# Antibody substitutions against a TFIIS-type domain-containing protein

The target is a TFIIS-type domain-containing protein from a Candidatus Aenigmatarchaeota archaeon.

Target sequence: MTLEYITMREMENSKGEVKGRIRIMKTKEETSAMVDITCPECGYNEKRREEWREPFVTGLKMKQAFFLKCSKCAYSVKMLKLKKEAAKKAKAAKK

Starting antibody Fv, numbered sequentially along each chain: VH: EVQLVESGGGLVQPGGSLRLSCAASGLTNDHYYYSWVRQAPGKGLEWVSVFGYRGYTNNADSVKGRFTISRDNSKNTLYLQMNSLRAEDTAVYYCARHDFSKGNYVWGQGTTVTVSS VL: DIQMTQSPSSLSASVGDRVTITCRASQSNHMLINWYQQKPGKAPKLLIYAAKILSSGVPSRFSGSGSGTDFTLTISSLQPEDFAIYYCQEDGSSPYGMTFGPGTKVDIK

Folding the sequences together gives this model.
Amino acid sequence: MTLEYITMREMENSKGEVKGRIRIMKTKEETSAMVDITCPECGYNEKRREEWREPFVTGLKMKQAFFLKCSKCAYSVKMLKLKKEAAKKAKAAKK
Amino acid sequence: EVQLVESGGGLVQPGGSLRLSCAASGLTNDHYYYSWVRQAPGKGLEWVSVFGYRGYTNNADSVKGRFTISRDNSKNTLYLQMNSLRAEDTAVYYCARHDFSKGNYVWGQGTTVTVSS
Amino acid sequence: DIQMTQSPSSLSASVGDRVTITCRASQSNHMLINWYQQKPGKAPKLLIYAAKILSSGVPSRFSGSGSGTDFTLTISSLQPEDFAIYYCQEDGSSPYGMTFGPGTKVDIK
Repeated sequence: MTLEYITMREMENSKGEVKGRIRIMKTKEETSAMVDITCPECGYNEKRREEWREPFVTGLKMKQAFFLKCSKCAYSVKMLKLKKEAAKKAKAAKK
Repeated sequence: EVQLVESGGGLVQPGGSLRLSCAASGLTNDHYYYSWVRQAPGKGLEWVSVFGYRGYTNNADSVKGRFTISRDNSKNTLYLQMNSLRAEDTAVYYCARHDFSKGNYVWGQGTTVTVSS
Repeated sequence: DIQMTQSPSSLSASVGDRVTITCRASQSNHMLINWYQQKPGKAPKLLIYAAKILSSGVPSRFSGSGSGTDFTLTISSLQPEDFAIYYCQEDGSSPYGMTFGPGTKVDIK
């Protein structure tokens, strides 16, 4: 099996506390990814499969993002697939 | 090249406290996780605590409520505050840095904690 | 909590042997597993991450396989420097942290 994509990202809740984590792993052989999510708002954790297409993978090639929702509460997140672009966006948002 | 150097180990009585330090040389502003992993004499490896690059933390159930992981970015240093120490906390404590996305793992040489009356 | 088991707990083998070590996790599906080698008095060394990916600088005789709850580390031709203890490790899955297996000791015969 050959790795296509892997990441782990930390997420803030609405109070600014870093209480969430999202891990994504996709192999080239699979049509779906493993997603391991701990919701930063309610703390619900879940491991599930997400299809490697809309609505989970969205946007244009260089600005592709992941869209994920908590299965238990209203939390949702859209995060850039490329770490460098995510870091640039995070810097700009804080300024 | 990153190096991790642990310190603060020693002999302490049950119920006592110690603070372990892990000094990291090199860059600390990347997407790295830091952890403490311990190994009791003649035993296997046991994860203790993790500190994420944005401040995510989690502790093993065996130490929850007694140990606190923290980081001082100005000193490039990770800490483990250990309170209410017990004999079963006797171990070599390793500091490790991970990038879970790339398999980039660096370990220190460890510091020894002995809890005994 | 995730429980990790390893089999066998120890083995003796000759240089050149094919060695297989197994790891089982108490929870199924979506498990990320690392493999470590540890020699006496030394910190652990990462061999395999994400169950199957060889860490940089690790010899190609080491390989990882498996999915779900069952994982395997294989050494295709054992070398003198491979005598050590091998640990599997659940790699930071939320909320469980980083649970290690009990280890497998590989001794020279």

All structures and binding effects here are predicted rather than measured, so experiments could tell a different story.

## 1. Heavy Y53R

Heavy Y53R, in CDR-H2, is predicted to be deleterious. The tyrosine rests against target Arg9 and Glu10 and hydrogen-bonds with Glu10. With arginine, the antibody cannot be placed reliably, perhaps because the new positive charge would sit beside target Arg9. The starting antibody remains the working design.

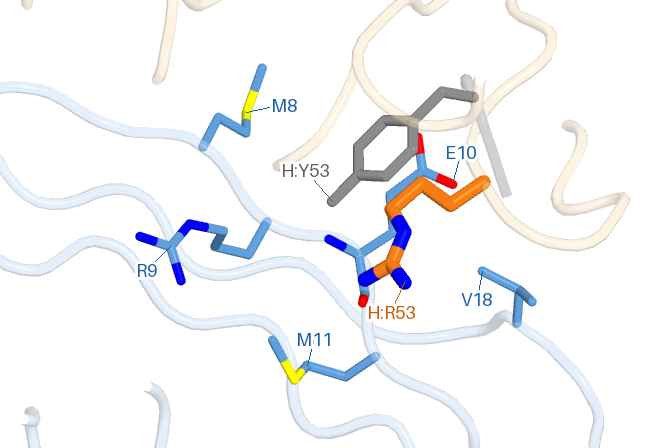
Heavy Y53R laid onto the earlier pose, with the old side chain gray, the new one orange, and target residues including Arg9 and Glu10 blue. In every panel, a dashed line is a polar contact in that particular model; the description keeps to bonds found in a majority of the models.

## 2. Heavy S101D and light P95G

With heavy S101D in CDR-H3 and light P95G in CDR-L3, predicted affinity rises. Heavy Ser101 grazes target Ile6 and Lys83, while the aspartate grazes Ile6 and Thr7. Light position 95 loses its faint contact with target Asn45, and light Ser94 loses backbone hydrogen bonds to target Asp36 and Lys47. These contacts do not explain the gain, and neither substitution can take sole credit. Both are carried forward.

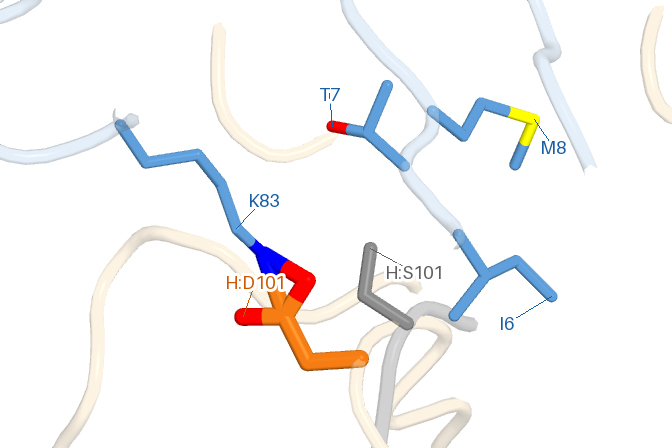
Heavy S101D near target Ile6, Thr7, Met8 and Lys83.

## 3. Heavy R54L

Predicted affinity increases with heavy R54L in CDR-H2. Leucine gives up arginine's salt bridge to target Glu12 and one hydrogen bond to Glu10, but still packs against Glu10, Glu12 and Val18. The pose shifts, bringing heavy His31 against target Lys83 and Ala87. Nonpolar packing therefore seems sufficient here, and the shift may contribute to the gain. Leucine joins the working design.

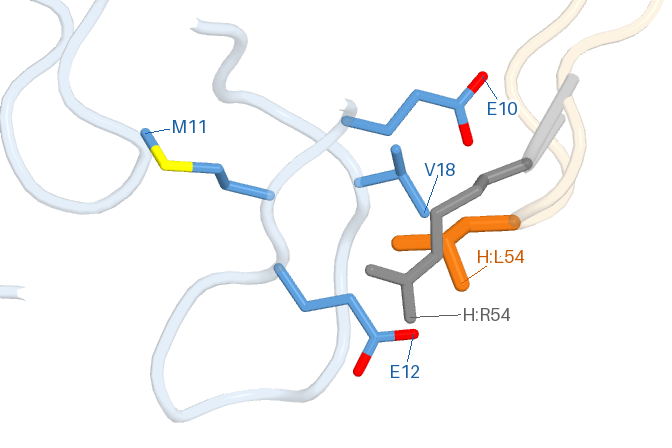
Heavy R54L beside target Glu10, Met11, Glu12 and Val18.

## 4. Light L32W

Light L32W, in CDR-L1, is predicted to be beneficial. Leucine only brushes target Arg23, whereas tryptophan lies against it and hydrogen-bonds to target Asp36. Light Met31 also gains contact with target Met34. The broad indole ring probably covers this strand surface better, and aromatic rings pair well with arginine. The substitution is kept.

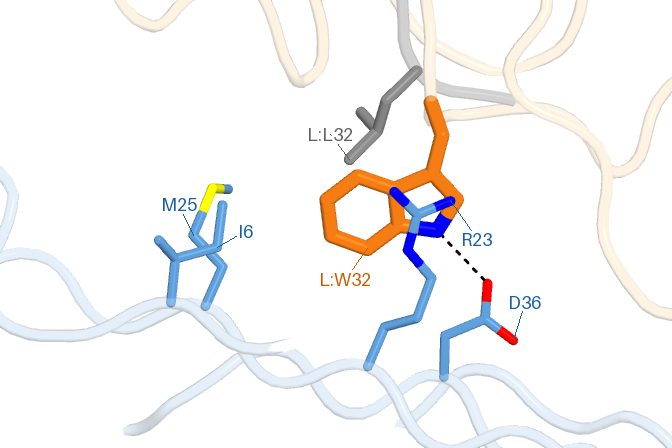
Light L32W with target Ile6, Arg23, Met25 and Asp36.

## 5. Heavy L54W and Y56D, light N29D and D91W

This candidate combines heavy L54W and Y56D with light N29D and D91W, and predicted affinity falls sharply. No dependable pose emerges. Light Asp91 can no longer form its salt bridge with target Arg23, and heavy Asp56 would put negative charge near target Glu10. Either could hurt, as could the added bulk. All four substitutions are discarded.

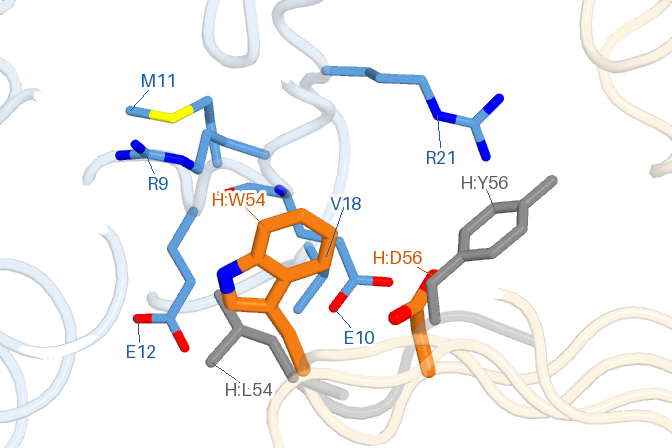
Heavy L54W and Y56D laid onto the earlier pose near target Glu10, Val18 and Arg21.

## 6. Heavy G55M

Heavy G55M, in CDR-H2, is predicted to be strongly deleterious. Glycine just reaches target Glu10, while methionine finds no lasting partner. So small a contact change hardly explains so large a loss. The loop may need a backbone shape that glycine adopts easily, and the working design keeps it.

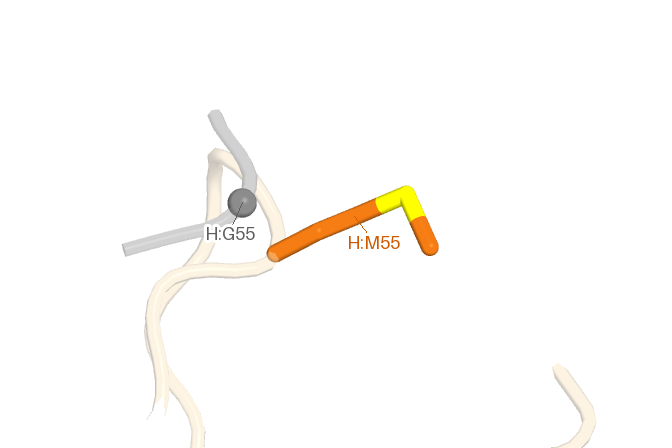
Heavy G55M, with no target residue close enough to draw.

## 7. Light I53T

Predicted affinity rises with light I53T in CDR-L2. Isoleucine packs against target Met1 and Leu3, whereas the smaller, polar threonine only skims Leu3. Elsewhere, heavy Tyr56 gains contacts with target Glu10 and Val18, and light Trp32 loses its hydrogen bond to target Asp36. The local contacts do not explain the benefit, which may come from a wider adjustment. Threonine is carried forward.

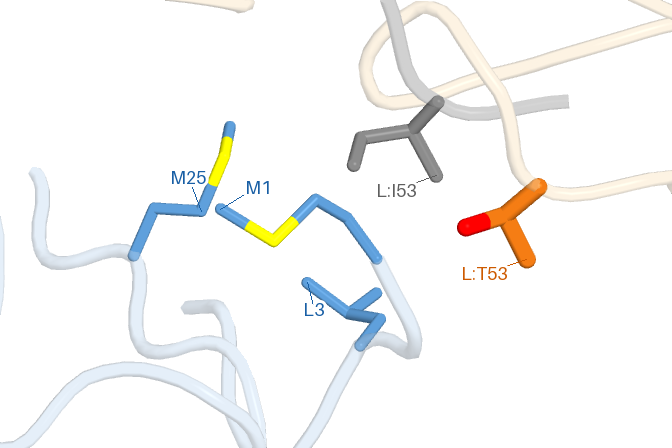
Light I53T near target Met1, Leu3 and Met25.

## 8. Heavy K102D

Heavy K102D, a charge reversal in CDR-H3, is predicted to be neutral. Lysine has no consistent target contact and aspartate scarcely reaches target Ile6, which may be why charge matters little here. The working design is unchanged.

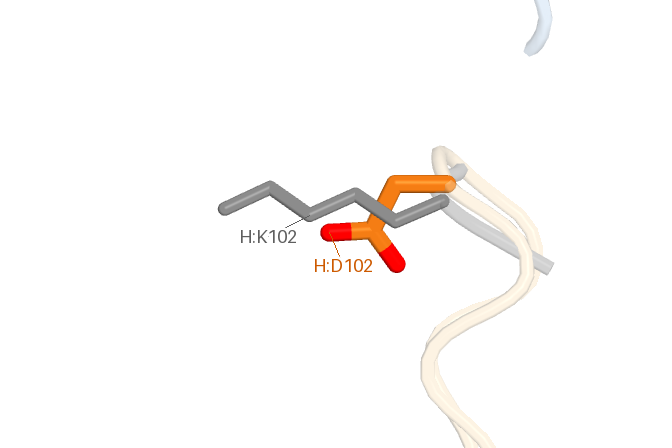
Heavy K102D, with no target residue near enough to show.

## 9. Heavy Y33W, Y53D, Y56G and K102D

When heavy Y33W, Y53D, Y56G and K102D come together, predicted affinity increases. In CDR-H1, heavy Trp33 keeps tyrosine's packing against target Met8 and Glu10, adds Arg9, and hydrogen-bonds to the backbone of Met8 instead of Glu10. Heavy Asp53 turns a packing contact with target Lys83 into a salt bridge, although it sits near the like-charged Glu10.

Heavy Gly56 sheds tyrosine's packing but retains the backbone hydrogen bond to target Glu10, and heavy Asp102 has no stable partner. The larger ring and the salt bridge are plausible contributors, but neither is tested alone. All four substitutions enter the working design.

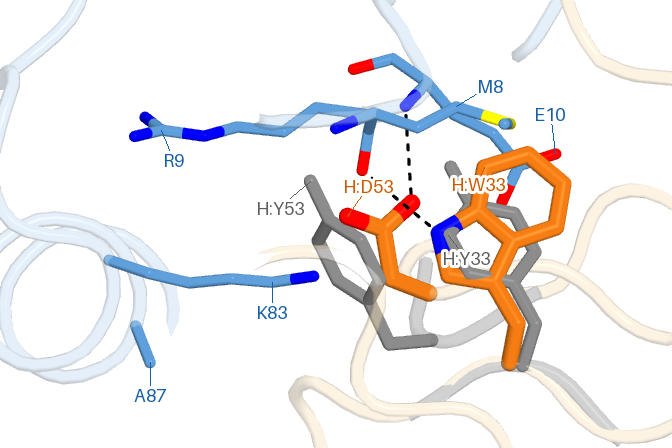
Heavy Y53D and Y33W with target Met8, Arg9, Glu10 and Lys83.

## 10. Heavy D53N, L54F and G55A, light D91R

Predicted affinity decreases steeply with heavy D53N, L54F and G55A plus light D91R. The new pose is uncertain, so only the old contacts offer clues. The candidate removes the charge paired with target Lys83, enlarges the side chain against target Val18, and replaces the apparently sensitive heavy Gly55. It also reverses a charge beside target Met8. These effects cannot be separated, and none of the changes is kept.

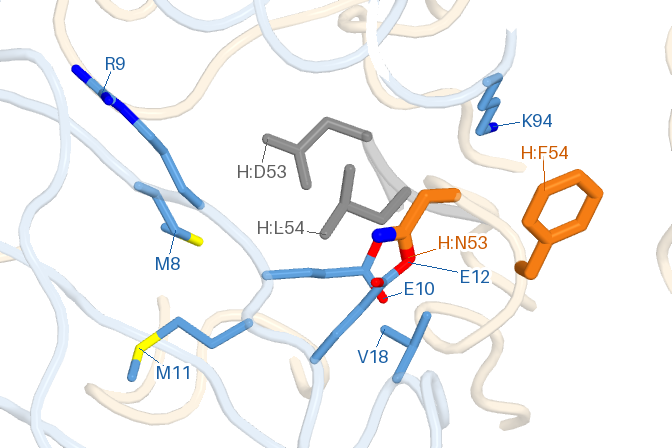
Heavy L54F and D53N laid onto the earlier pose near target Arg9, Glu10, Glu12 and Val18.

## 11. Light M31L

Light M31L, in CDR-L1, leaves predicted affinity about the same. Leucine preserves methionine's contact with target Met25 and adds Met1, suggesting that either hydrophobic side chain serves. The working design retains methionine.

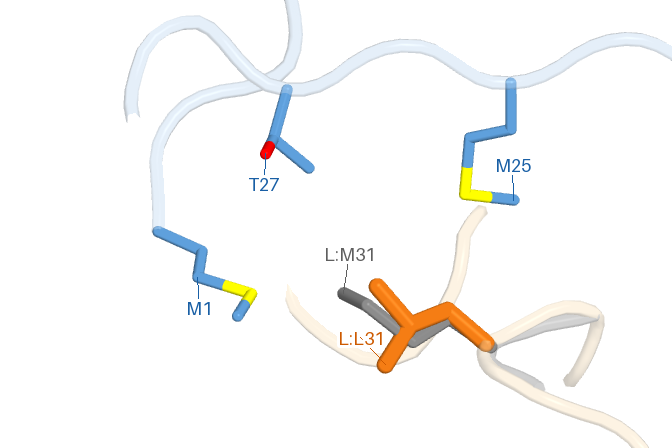
Light M31L beside target Met1, Met25 and Thr27.

## 12. Heavy L54N, light M31W, W32D and G92Y

Combining heavy L54N with light M31W, W32D and G92Y is predicted to be highly deleterious. The complex cannot be modelled with confidence. In the working design, heavy Leu54 covers target Glu10, Met11, Glu12 and Val18, while light Trp32 covers target Ile6, Arg23, Ile24 and Met25. Small polar replacements could weaken both patches, though the two new aromatic rings may also interfere. The candidate is set aside.

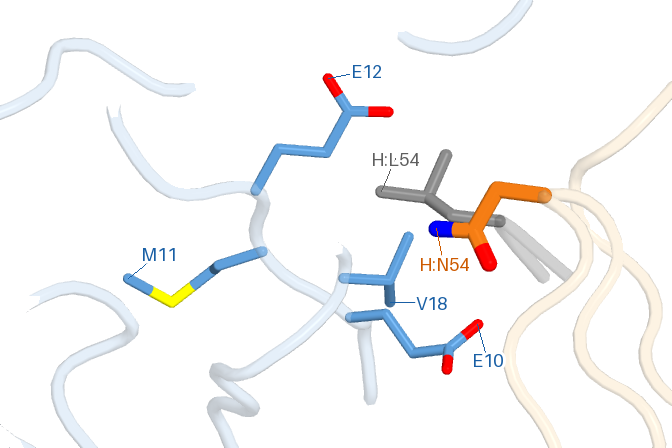
Heavy L54N laid onto the earlier pose beside target Glu10, Met11, Glu12 and Val18.

## 13. Light H30Y and M31L

Predicted affinity holds steady with light H30Y and M31L. Histidine contacts target Met34, and tyrosine extends this to Met25 and Glu30, hydrogen-bonding to the latter. Light Leu31 still meets target Met25, but light Thr53 loses its packing against target Leu3. The new contacts bring no net benefit, and neither substitution is adopted.

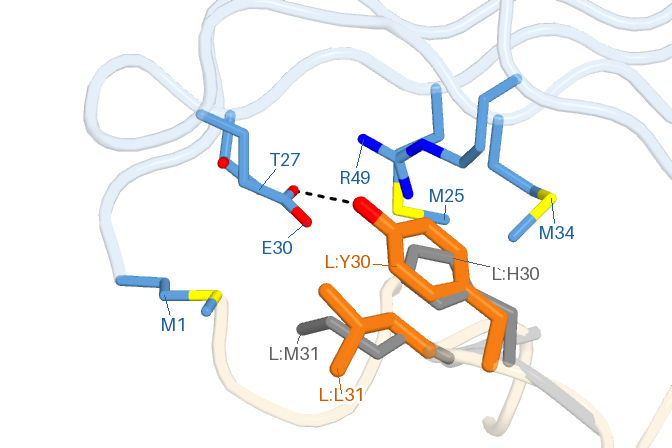
Light H30Y and M31L near target Met25, Glu30 and Met34.

## 14. Light Y96F

Light Y96F, in CDR-L3, is predicted to be neutral. Removing the hydroxyl costs the hydrogen bond and packing with target Glu10, but the ring stays against target Arg21. That hydrogen bond thus appears dispensable. Tyrosine remains in the working design.

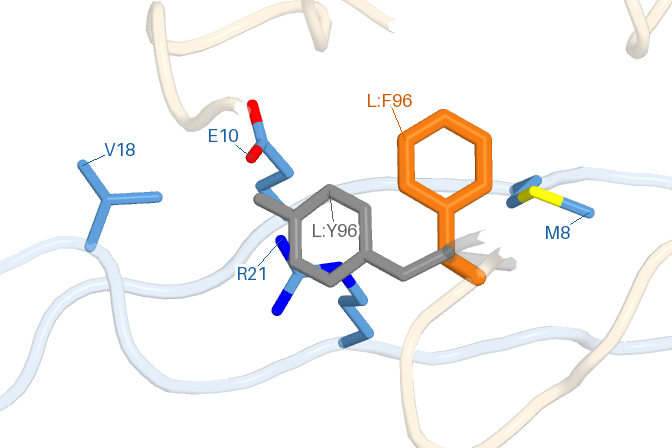
Light Y96F with target Met8, Glu10, Val18 and Arg21.

## 15. Light H30Y

On its own, light H30Y makes little difference to predicted affinity. Tyrosine again keeps the contact with target Met34, reaches Met25 and hydrogen-bonds to Glu30. The new bond may merely replace bonds to water. Histidine is retained.

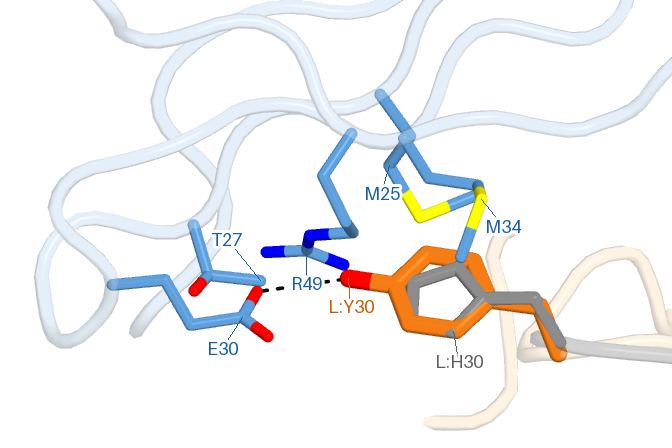
Light H30Y beside target Met25, Glu30 and Met34.

## 16. Light H30Y and G92F

Pairing light H30Y with light G92F is predicted to be neutral. Tyrosine repeats its contacts with target Met25, Glu30 and Met34. In CDR-L3, phenylalanine only brushes target Arg23, just as glycine does, so the ring seems tolerated but unused. The working design stays as it is.

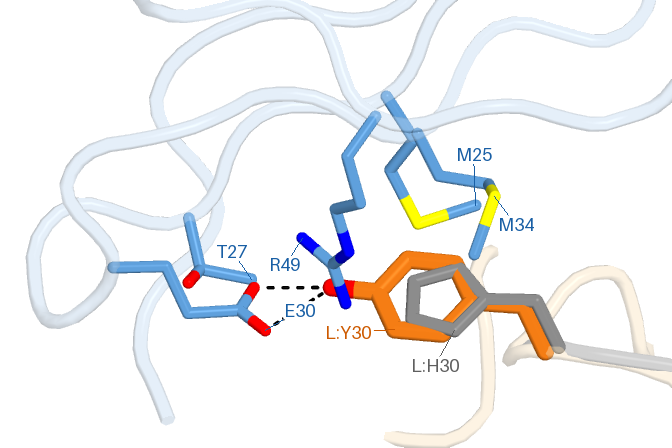
Light H30Y in the paired candidate, near target Met25, Glu30 and Met34.

## 17. Light G95R

With light G95R in CDR-L3, predicted affinity is essentially unchanged. Glycine grazes target Met8, and arginine makes no persistent target contact. Light Asn29 and Glu90 gain polar interactions with target Arg23, without evident benefit. Glycine stays.

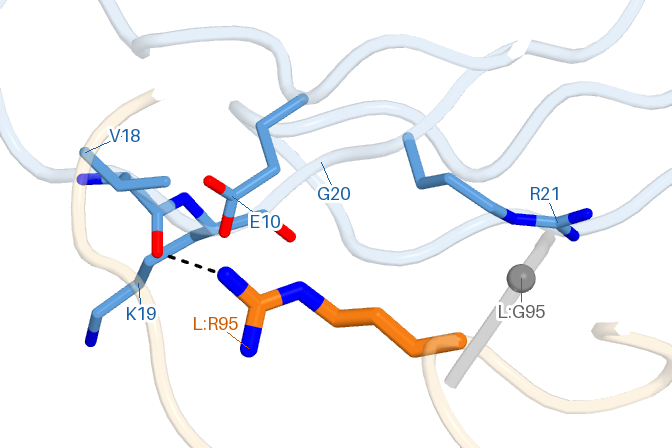
Light G95R, with the old binder laid onto the new pose, near target Glu10, Val18 and Arg21.

## 18. Heavy G52A

Predicted affinity falls with heavy G52A in CDR-H2. Alanine presses against target Glu10, which glycine only skims, but heavy Leu54 loses its packing with target Met11, as does light Ala50 with target Met25. The extra methyl group may nudge a closely fitted loop out of position. The substitution is dropped.

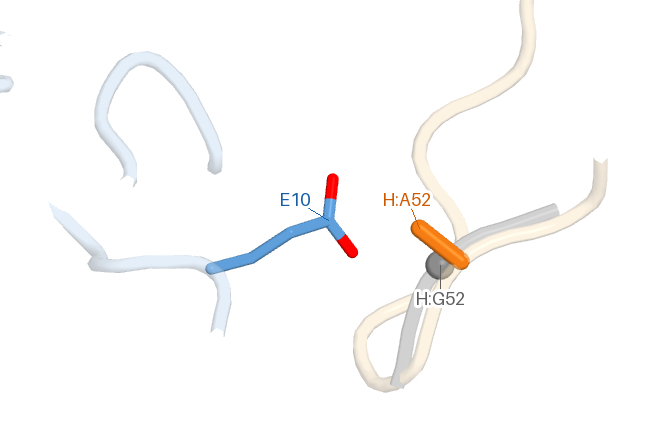
Heavy G52A beside target Glu10.

## The resulting design and what the target favors

The best design is candidate 9, with predicted affinity far above that of the starting antibody and a confidently modelled interface. It carries heavy Y33W, Y53D, R54L, Y56G, S101D and K102D, together with light L32W, I53T and P95G.

Final sequence: VH: EVQLVESGGGLVQPGGSLRLSCAASGLTNDHYWYSWVRQAPGKGLEWVSVFGDLGGTNNADSVKGRFTISRDNSKNTLYLQMNSLRAEDTAVYYCARHDFDDGNYVWGQGTTVTVSS VL: DIQMTQSPSSLSASVGDRVTITCRASQSNHMWINWYQQKPGKAPKLLIYAAKTLSSGVPSRFSGSGSGTDFTLTISSLQPEDFAIYYCQEDGSSGYGMTFGPGTKVDIK

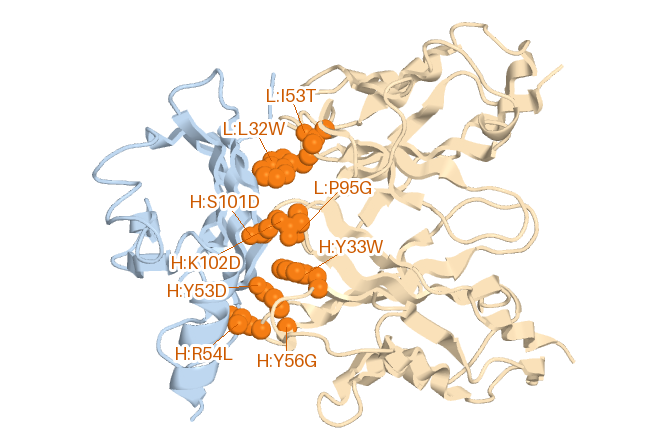
The whole final complex, with the target pale blue, the binder pale orange, and side chains that differ from the start as orange spheres.

The predictions favor a heavy chain fitted closely to the target strand from Thr7 to Glu12. Heavy positions 53 to 56 make backbone hydrogen bonds with target Glu10, nonpolar leucine is preferred to arginine at heavy 54, and glycine suits heavy 52 and 55. The best model also lays heavy Trp33 along the strand and pairs heavy Asp53 and Asp101 with target Lys83, although those three substitutions are tested only in combinations.

On the light chain, the predictions favor a large aromatic residue at position 32, over target Arg23 and Met25, and the smaller threonine over isoleucine at position 53. Light position 31 accepts methionine or leucine, and position 96 tyrosine or phenylalanine. Extra contacts from light Tyr30 offer no clear advantage.

The clearest things to avoid are added side chains at heavy 52 or 55 and arginine at heavy 53. Replacing light Asp91, or putting small polar residues at heavy 54 and light 32, also looks risky, though that evidence comes only from candidates with several substitutions.